# Nanobody mutations against a PTS EIIA type-4 domain-containing protein

The target is a PTS EIIA type-4 domain-containing protein from Sporomusaceae.

Target sequence: MIAVVIGSHGHFSQEILKSCEMVCGGRENVAAVTFDAGESADALVDKYRAVLKRLDLKDGVIFITDLFAGSPYNAACRLSLEMENAGIVAGLNMPMLLEILSSPALTLEDAKQVAQRVGKEGIRAFEPISTDDSDKEEL

Starting nanobody, numbered sequentially along the chain: QVQLQESGGGLVQPGGSLRLSCAASGSVSNIVNMGWYRQAPGKQREPVAISVNDGGTAYAEPVKGRFTISRDNAQNKVYLQMNSLKPEDTAVYYCWLKQLRSERPSWGQGTQVTVSS

A model of the two together, with the target as the first chain:
Amino acid sequence: MIAVVIGSHGHFSQEILKSCEMVCGGRENVAAVTFDAGESADALVDKYRAVLKRLDLKDGVIFITDLFAGSPYNAACRLSLEMENAGIVAGLNMPMLLEILSSPALTLEDAKQVAQRVGKEGIRAFEPISTDDSDKEEL
Amino acid sequence: QVQLQESGGGLVQPGGSLRLSCAASGSVSNIVNMGWYRQAPGKQREPVAISVNDGGTAYAEPVKGRFTISRDNAQNKVYLQMNSLKPEDTAVYYCWLKQLRSERPSWGQGTQVTVSS
């Protein structure tokens, strides 16, 4: 199973993981990393390295970060050049994380594609009647 | 639309040095990452170096300690200083950048680096 590292400004990574665990239960090989006020970019890279030592990386790692181009994303980009099998997806939301955590058999390449697709599809406005039959996936 | 132009490639002996340059033009705004990839004959394109928008850098293991990435944000340029070159560094080197609002990176056309006796 791929490793999952969730990186965020503040404690969002920890709290969204708890929220997902309420829905799909616990998952092995997952870690949350915070980027706290006053920490440097290099300190954040070191925090990622510390959690990676506690994870099983044989099938690769996906970094899921809160904000594209933010410090958690940048630190993951830097680490990925030092790693053989790493993927990075920004724009963390609960649909995205739920899908990854509940699908432990995903390869790294499939997880990158699924995260992007499900994360976008999970953002929907209420529409009482759809004008396009292809949108019949409402719950 | 961003256009990228690489320069500084060429033929060099083992142990030699080259400095690659890449100039970005067009609608260049809100750059997230810049960097270099390379592609050797018959191989897939592989990362070489990255510069992120907070000034952080990283290098692929085969080039660590020999290559240095730098950028000039005022001129929208990125550089790759390549020292202690080896025959296995022979490749086409591509500049790339990623902007905040683009879906995909922009790529240059590449510059050939050949390390040979």

All structures and binding outcomes here are computed predictions, not measurements.

## Val32Ile and Ala58Asp

The candidate carrying Val32Ile and Ala58Asp is predicted to underperform the starting design, which remains the working design. Originally, Val32 in the binder's CDR1 rests against target Phe68 and Ala69, and Ala58 in CDR2 against target Arg78 and Leu81. The candidate has no reliable pose. A charge beside the hydrophobic Leu81 could be costly, but the mutations cannot be separated.

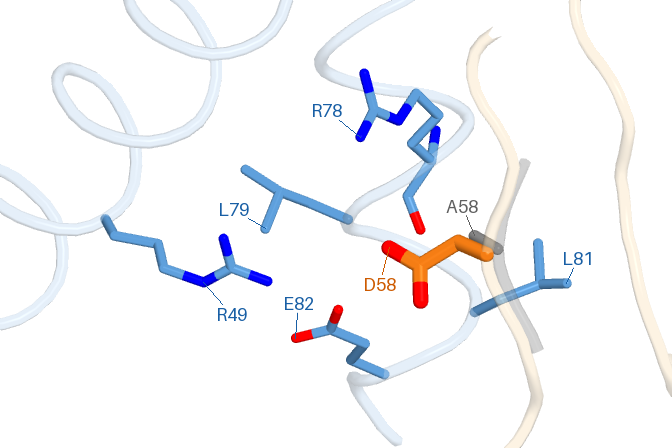
Ala58Asp near target Arg78, Leu81 and Glu82, with the old side chain gray, the new one orange and target residues blue. Each close-up shows one of several predicted models, with close polar atoms joined by dashes; the text goes by what most predictions agree on, which may be fewer bonds.

## Asp54Arg

In predicted binding, the Asp54Arg candidate is impaired, and it is dropped. Asp54 in CDR2 only grazes target Ala41 and Asn74, and with arginine the complex cannot be modeled confidently. A long, positive side chain may fit poorly where a short acid sits.

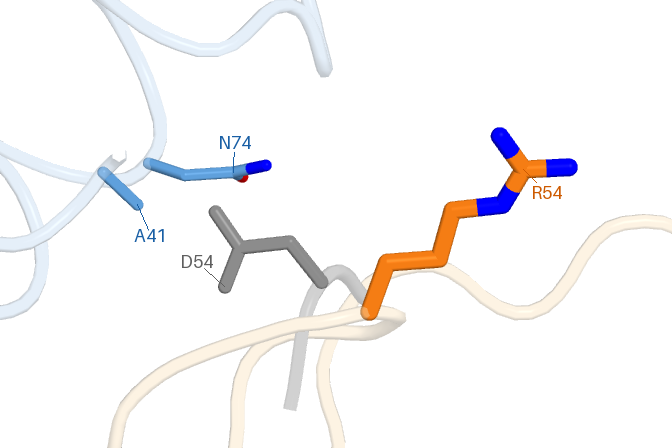
Asp54Arg, laid onto the earlier design's pose, beside target Ala41 and Asn74.

## Ile50Phe

The computed effect of Ile50Phe on binding is unfavorable, so isoleucine stays. Ile50 in CDR2 makes a hydrophobic contact with target Leu81. Phenylalanine is also hydrophobic but yields no dependable pose, suggesting that its rigid ring is too bulky here.

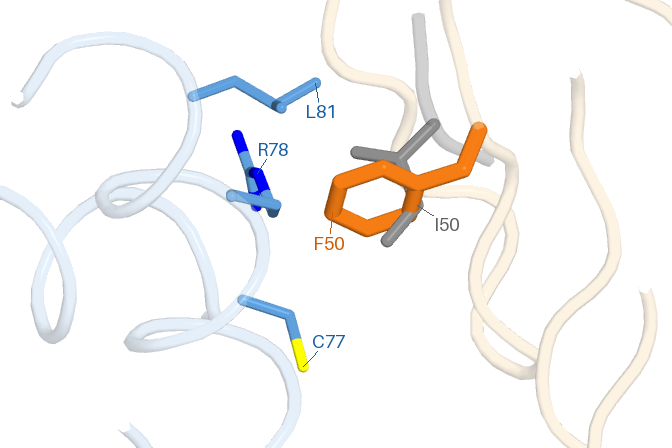
Ile50Phe with target Cys77, Arg78 and Leu81.

## Ala58Gly

The Ala58Gly candidate is expected to associate with the target far more readily, and becomes the working design. Alanine presses against target Arg78 and Leu81, whereas glycine only brushes them. Like charges also draw together, with binder Glu61 near target Glu82 and binder Lys64 near target Arg49. These contacts do not explain the gain, though removing the methyl group may let CDR2 settle better against the target helix.

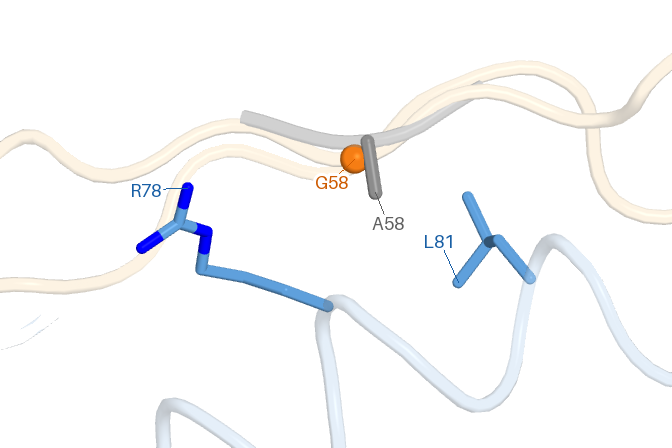
Ala58Gly facing target Arg78 and Leu81.

## Val52Phe

The binder carrying Val52Phe is predicted to roughly match the working design, and is not kept. Valine at this CDR2 position contacts target Asn74 and Arg78, and the ring also reaches Cys77. Binder Asp54 now lies against target Asn74 and hydrogen-bonds to it and Ser71. The added contacts bring no clear advantage on their own.

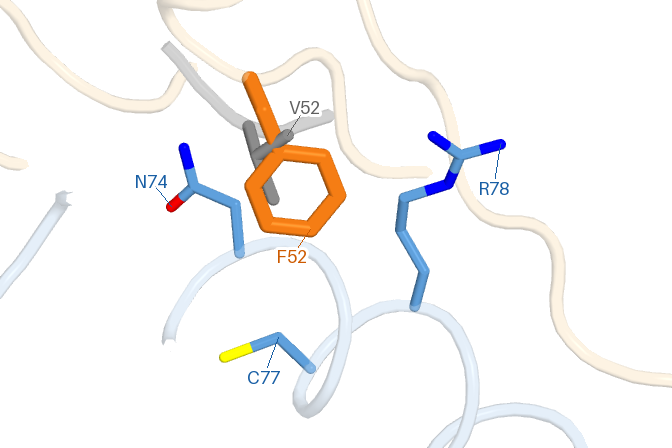
Val52Phe with target Asn74, Cys77 and Arg78.

## Val32Ile, Val52Leu and Gly58Ala

With Val32Ile, Val52Leu and Gly58Ala, modeled binding is severely impaired, and all are discarded. No trustworthy pose remains to show what becomes of Val32's contact with target Ala69 or Val52's with Asn74 and Arg78. Restoring alanine at 58 undoes the earlier gain and probably contributes, although the other enlarged side chains may too.

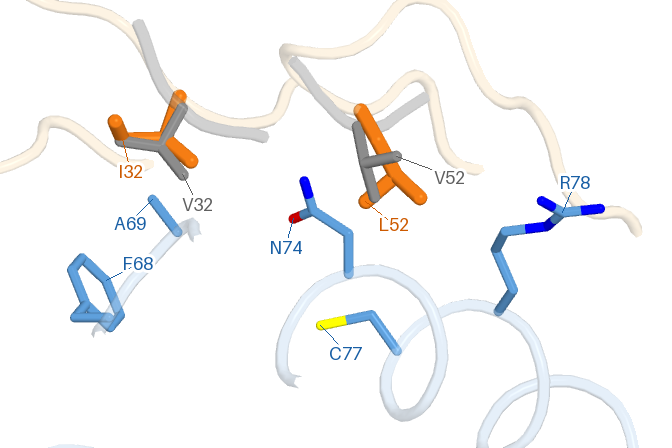
Val52Leu and Val32Ile near target Phe68, Ala69, Asn74, Cys77 and Arg78.

## Val52Phe and Thr57Leu

Together, Val52Phe and Thr57Leu have a favorable predicted effect on binding, and both enter the working design. Phe52 again reaches target Cys77, and binder Asp54 again hydrogen-bonds to target Ser71 and Asn74. Since Val52Phe alone is neutral, Thr57Leu appears to make the difference in this background. The contacts do not show why, as threonine and leucine make the same backbone hydrogen bond to target Arg78.

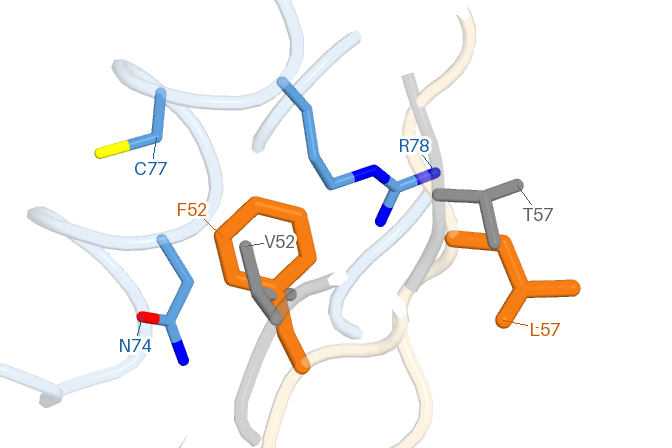
Val52Phe and Thr57Leu with target Asn74, Cys77 and Arg78.

## Gly58Leu

The Gly58Leu candidate is expected to associate far less readily than the working design, so glycine stays. Leucine might seem a natural partner for target Leu81, but glycine's light touch on Arg78 and Leu81 gives way to an uncertain pose. There appears to be little room for a side chain.

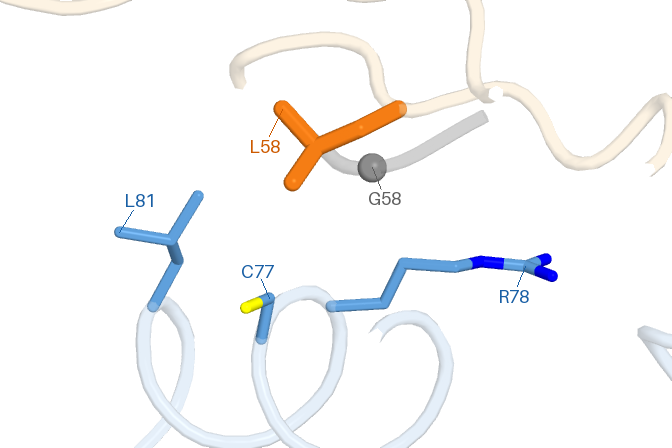
Gly58Leu near target Cys77, Arg78 and Leu81.

## Asn53His, Leu57Thr and Ser102Arg

The candidate carrying Asn53His, Leu57Thr and Ser102Arg falls far short of the working design in predicted binding and is set aside. Asn53 in CDR2 hydrogen-bonds to target Asn74 and the Ala69 backbone, whereas histidine holds no stable contact. Binder Asp54 also loses its packing against Asn74. Thr57 retains the backbone bond to target Arg78, and position 102 in CDR3 makes no lasting contact either way. Losing the asparagine's bonds is a plausible cause, alongside the reversal at 57.

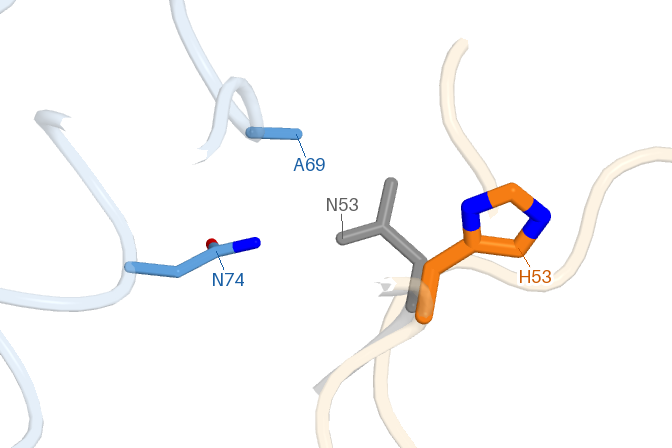
Asn53His beside target Ala69 and Asn74.

## Val32Leu and Asn53Tyr

Computed binding is greatly impaired by Val32Leu with Asn53Tyr, and neither is retained. Both enlarge binder residues that meet target Ala69, and tyrosine removes the amide that bonds to Ala69 and Asn74. Crowding is conceivable, but without a reliable pose the cause stays open.

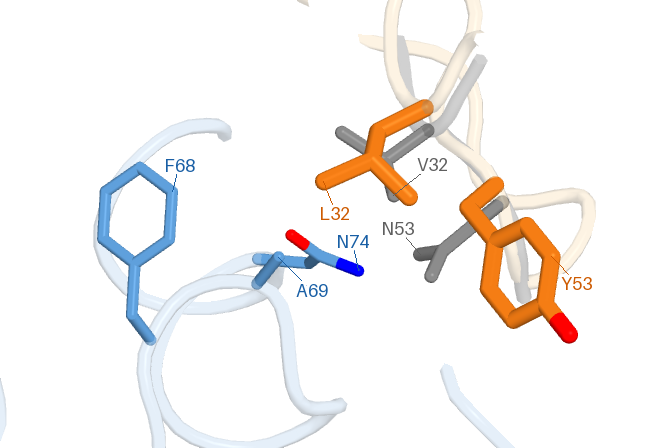
Asn53Tyr and Val32Leu near target Phe68, Ala69 and Asn74.

## Asn30Arg, Asn33Met and Lys98Gln

The predicted effect of Asn30Arg, Asn33Met and Lys98Gln is favorable, and this candidate becomes the working design. In CDR1, Asn33 only skims target Asn74, while methionine lies against target Phe68, a good partner for its flexible, nonpolar chain. In CDR3, Gln98 preserves lysine's contact with Phe68 without the charge. Position 30 in CDR1 has no persistent contact before or after. Better nonpolar cover of Phe68 may explain the gain, though no mutation is isolated.

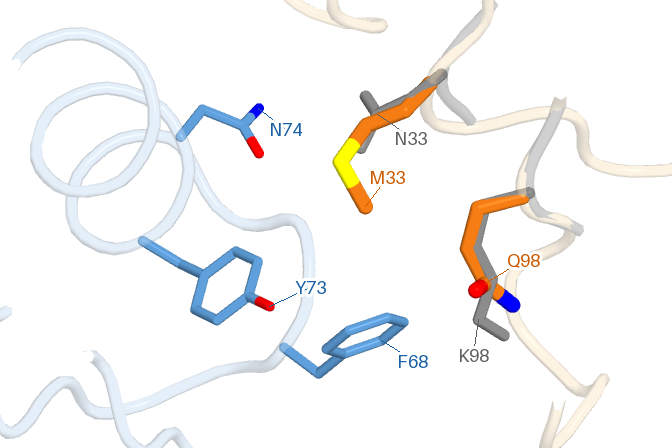
Asn33Met and Lys98Gln with target Phe68, Tyr73 and Asn74.

## Gly56Glu

The Gly56Glu candidate is modeled as associating less readily than the working design and is dropped. Glycine in CDR2 scarcely meets target Arg78, whereas glutamate contacts Ala41 and Arg78 and forms a salt bridge with the latter. However, it also approaches the negative target Asp42, and binder Asp54 loses its hold on target Ser71 and Asn74. These costs apparently outweigh the salt bridge.

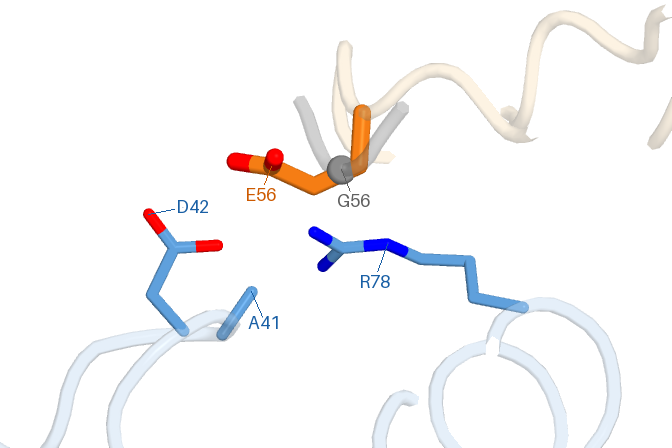
Gly56Glu among target Ala41, Asp42 and Arg78.

## Gly56Asn and Gly58Ile

The binder carrying Gly56Asn and Gly58Ile is predicted to underperform the working design by a wide margin, so both glycines stay. Asn56 contacts target Asn74 and hydrogen-bonds to Arg78, while Ile58 meets Cys77, Arg78 and Leu81. Meanwhile, binder Pro47 and Ile50 lose target Leu81, and binder Phe52 loses Arg78. The new side chains seem to displace existing packing.

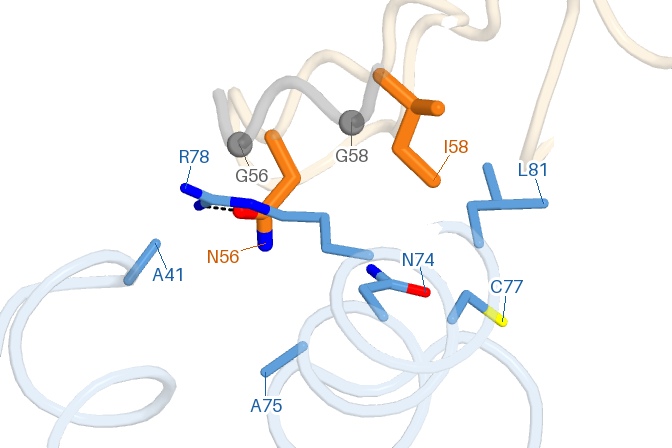
Gly58Ile and Gly56Asn along target Asn74, Cys77, Arg78 and Leu81.

## Phe52Glu and Leu100Met

Predicted binding is strongly impaired in the candidate with Phe52Glu and Leu100Met, which is not kept. Glu52 still meets target Asn74 and Arg78 but loses Cys77, while Met100 in CDR3 retains leucine's contact with target Phe68. Binder Met33 shifts from Phe68 to Cys77, and binder Asp54 loses its bond to target Ser71. A charge may be a poor substitute for the ring, although Leu100Met could contribute.

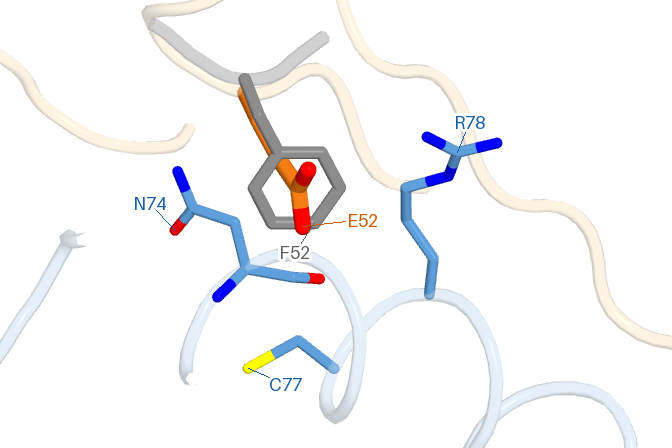
Phe52Glu with target Asn74, Cys77 and Arg78.

## Phe52Trp, Asp54Glu and Leu100Phe

The computed effect of Phe52Trp, Asp54Glu and Leu100Phe is highly unfavorable, leaving the working design unchanged. Trp52 keeps phenylalanine's contacts and adds a hydrogen bond to target Asn74, but binder Asn53 loses its own bond to that residue. The longer Glu54 only grazes target Ser71 and Asn74, and Phe100 hardly meets Phe68. Together, the larger residues appear to disrupt a close polar fit.

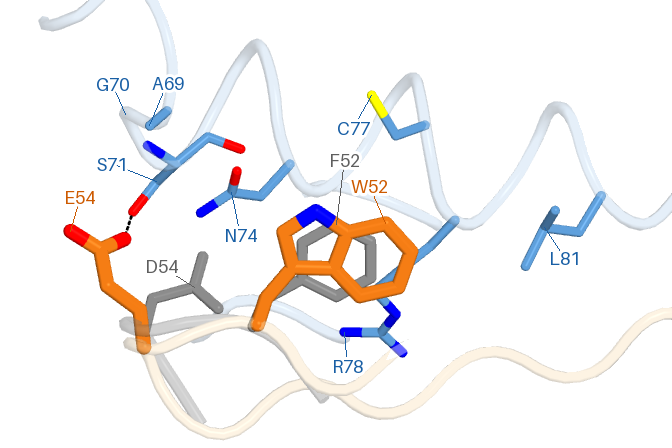
Phe52Trp and Asp54Glu near target Ser71, Asn74, Cys77 and Arg78.

## Phe52Tyr, Asp54Ile and Gly56Tyr

With Phe52Tyr, Asp54Ile and Gly56Tyr, the binder is expected to associate far less readily, and none is adopted. No credible pose emerges. Isoleucine cannot make aspartate's side-chain hydrogen bonds to target Ser71 and Asn74, and the tyrosines may crowd the helix around target Arg78.

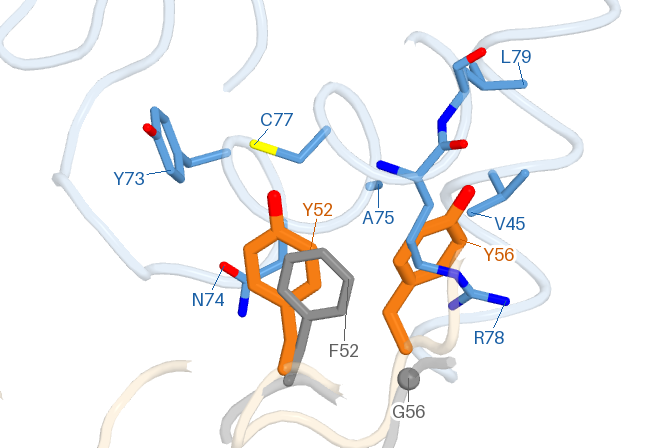
Phe52Tyr and Gly56Tyr, laid onto the earlier design's pose, near target Asn74, Cys77 and Arg78.

## Ile50Ala, Gly56Asn and Leu100Phe

The candidate carrying Ile50Ala, Gly56Asn and Leu100Phe is predicted to bind much more weakly than the working design and is discarded. Ala50 hardly reaches target Leu81, while Asn56 contacts Arg78 and Phe100 stays against Phe68. Binder Val32 gains Phe68 as Met33 loses it, and binder Asp54's bonds to target Ser71 and Asn74 disappear. Both the thinner hydrophobic packing and the lost bonds could matter.

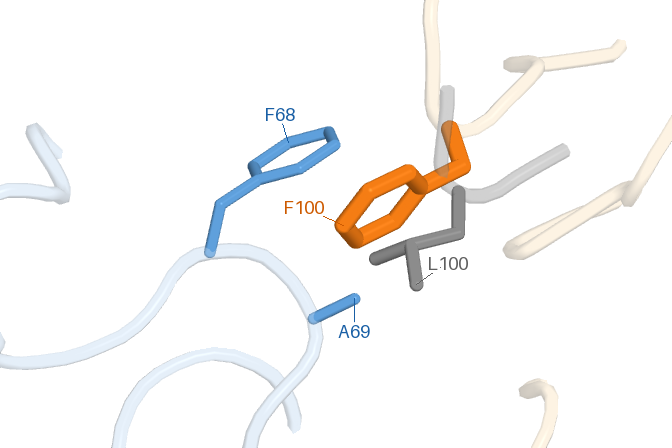
Leu100Phe beside target Phe68 and Ala69.

## Val28Thr, Phe52Leu and Leu57Thr

Modeled binding is impaired with Val28Thr, Phe52Leu and Leu57Thr, so the working design stands. Position 28 in CDR1 makes no lasting contact either way, and Thr57 keeps the backbone bond to target Arg78. Leu52 no longer reaches target Cys77, which binder Met33 and Ile50 now touch. Binder Met33, Pro47 and Asp54 lose target Phe68, Leu81 and Ser71, respectively. Giving up the Phe52 and Leu57 pairing plausibly accounts for the decline.

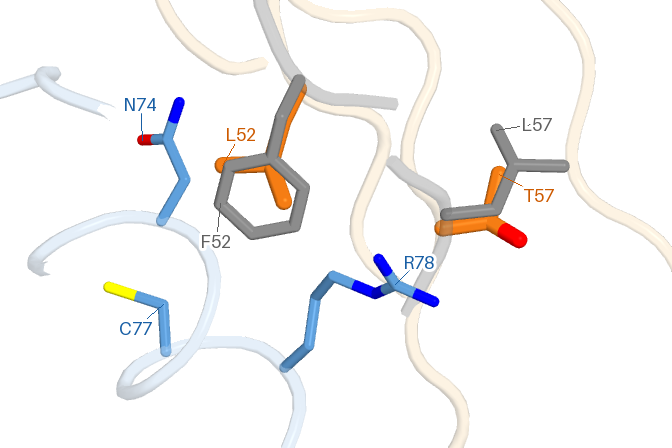
Phe52Leu and Leu57Thr with target Asn74, Cys77 and Arg78.

## The resulting design and the target's preferences

The best design overall carries Asn30Arg, Asn33Met, Val52Phe, Thr57Leu, Ala58Gly and Lys98Gln. It is predicted to bind far better than the starting nanobody, with a confidently modeled interface.

Final sequence: QVQLQESGGGLVQPGGSLRLSCAASGSVSRIVMMGWYRQAPGKQREPVAISFNDGGLGYAEPVKGRFTISRDNAQNKVYLQMNSLKPEDTAVYYCWLQQLRSERPSWGQGTQVTVSS

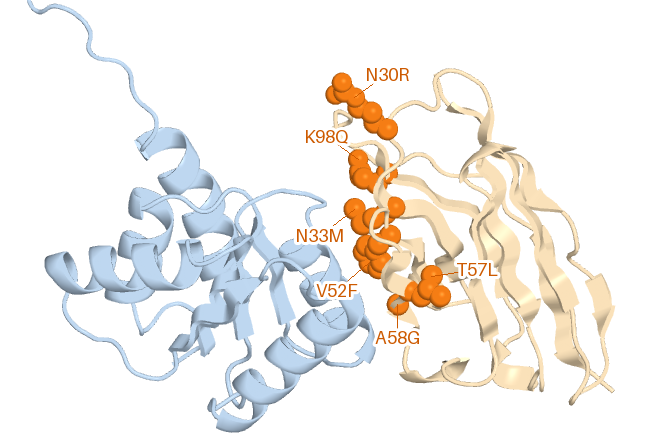
The final complex, with the target pale blue, the binder pale orange and side chains that differ from the start as orange spheres.

The predictions favor a CDR2 that fits closely against the target helix from Asn74 to Leu81. The clearest preference is glycine at binder position 58, and glycine is also favored at 56. Ile50 supplies a medium-sized hydrophobic partner for target Leu81, supported by framework Pro47. Phe52 spans target Asn74, Cys77 and Arg78 and is favored together with Leu57, whose backbone bonds to Arg78. Short polar side chains, Asn53 and Asp54, suit target Ser71, Asn74 and the Ala69 backbone.

At the target's Phe68 and Ala69 loop, the models favor uncharged packing from binder Val32, Met33, Gln98 and Leu100, though their individual contributions are unresolved. Framework Lys64 adds a salt bridge to target Glu82.

The predictions argue against side chains at 56 or 58, a ring at 50, and replacing Asn53 or Asp54. New contacts, even a salt bridge, are not expected to help when they come at the cost of existing packing and hydrogen bonds.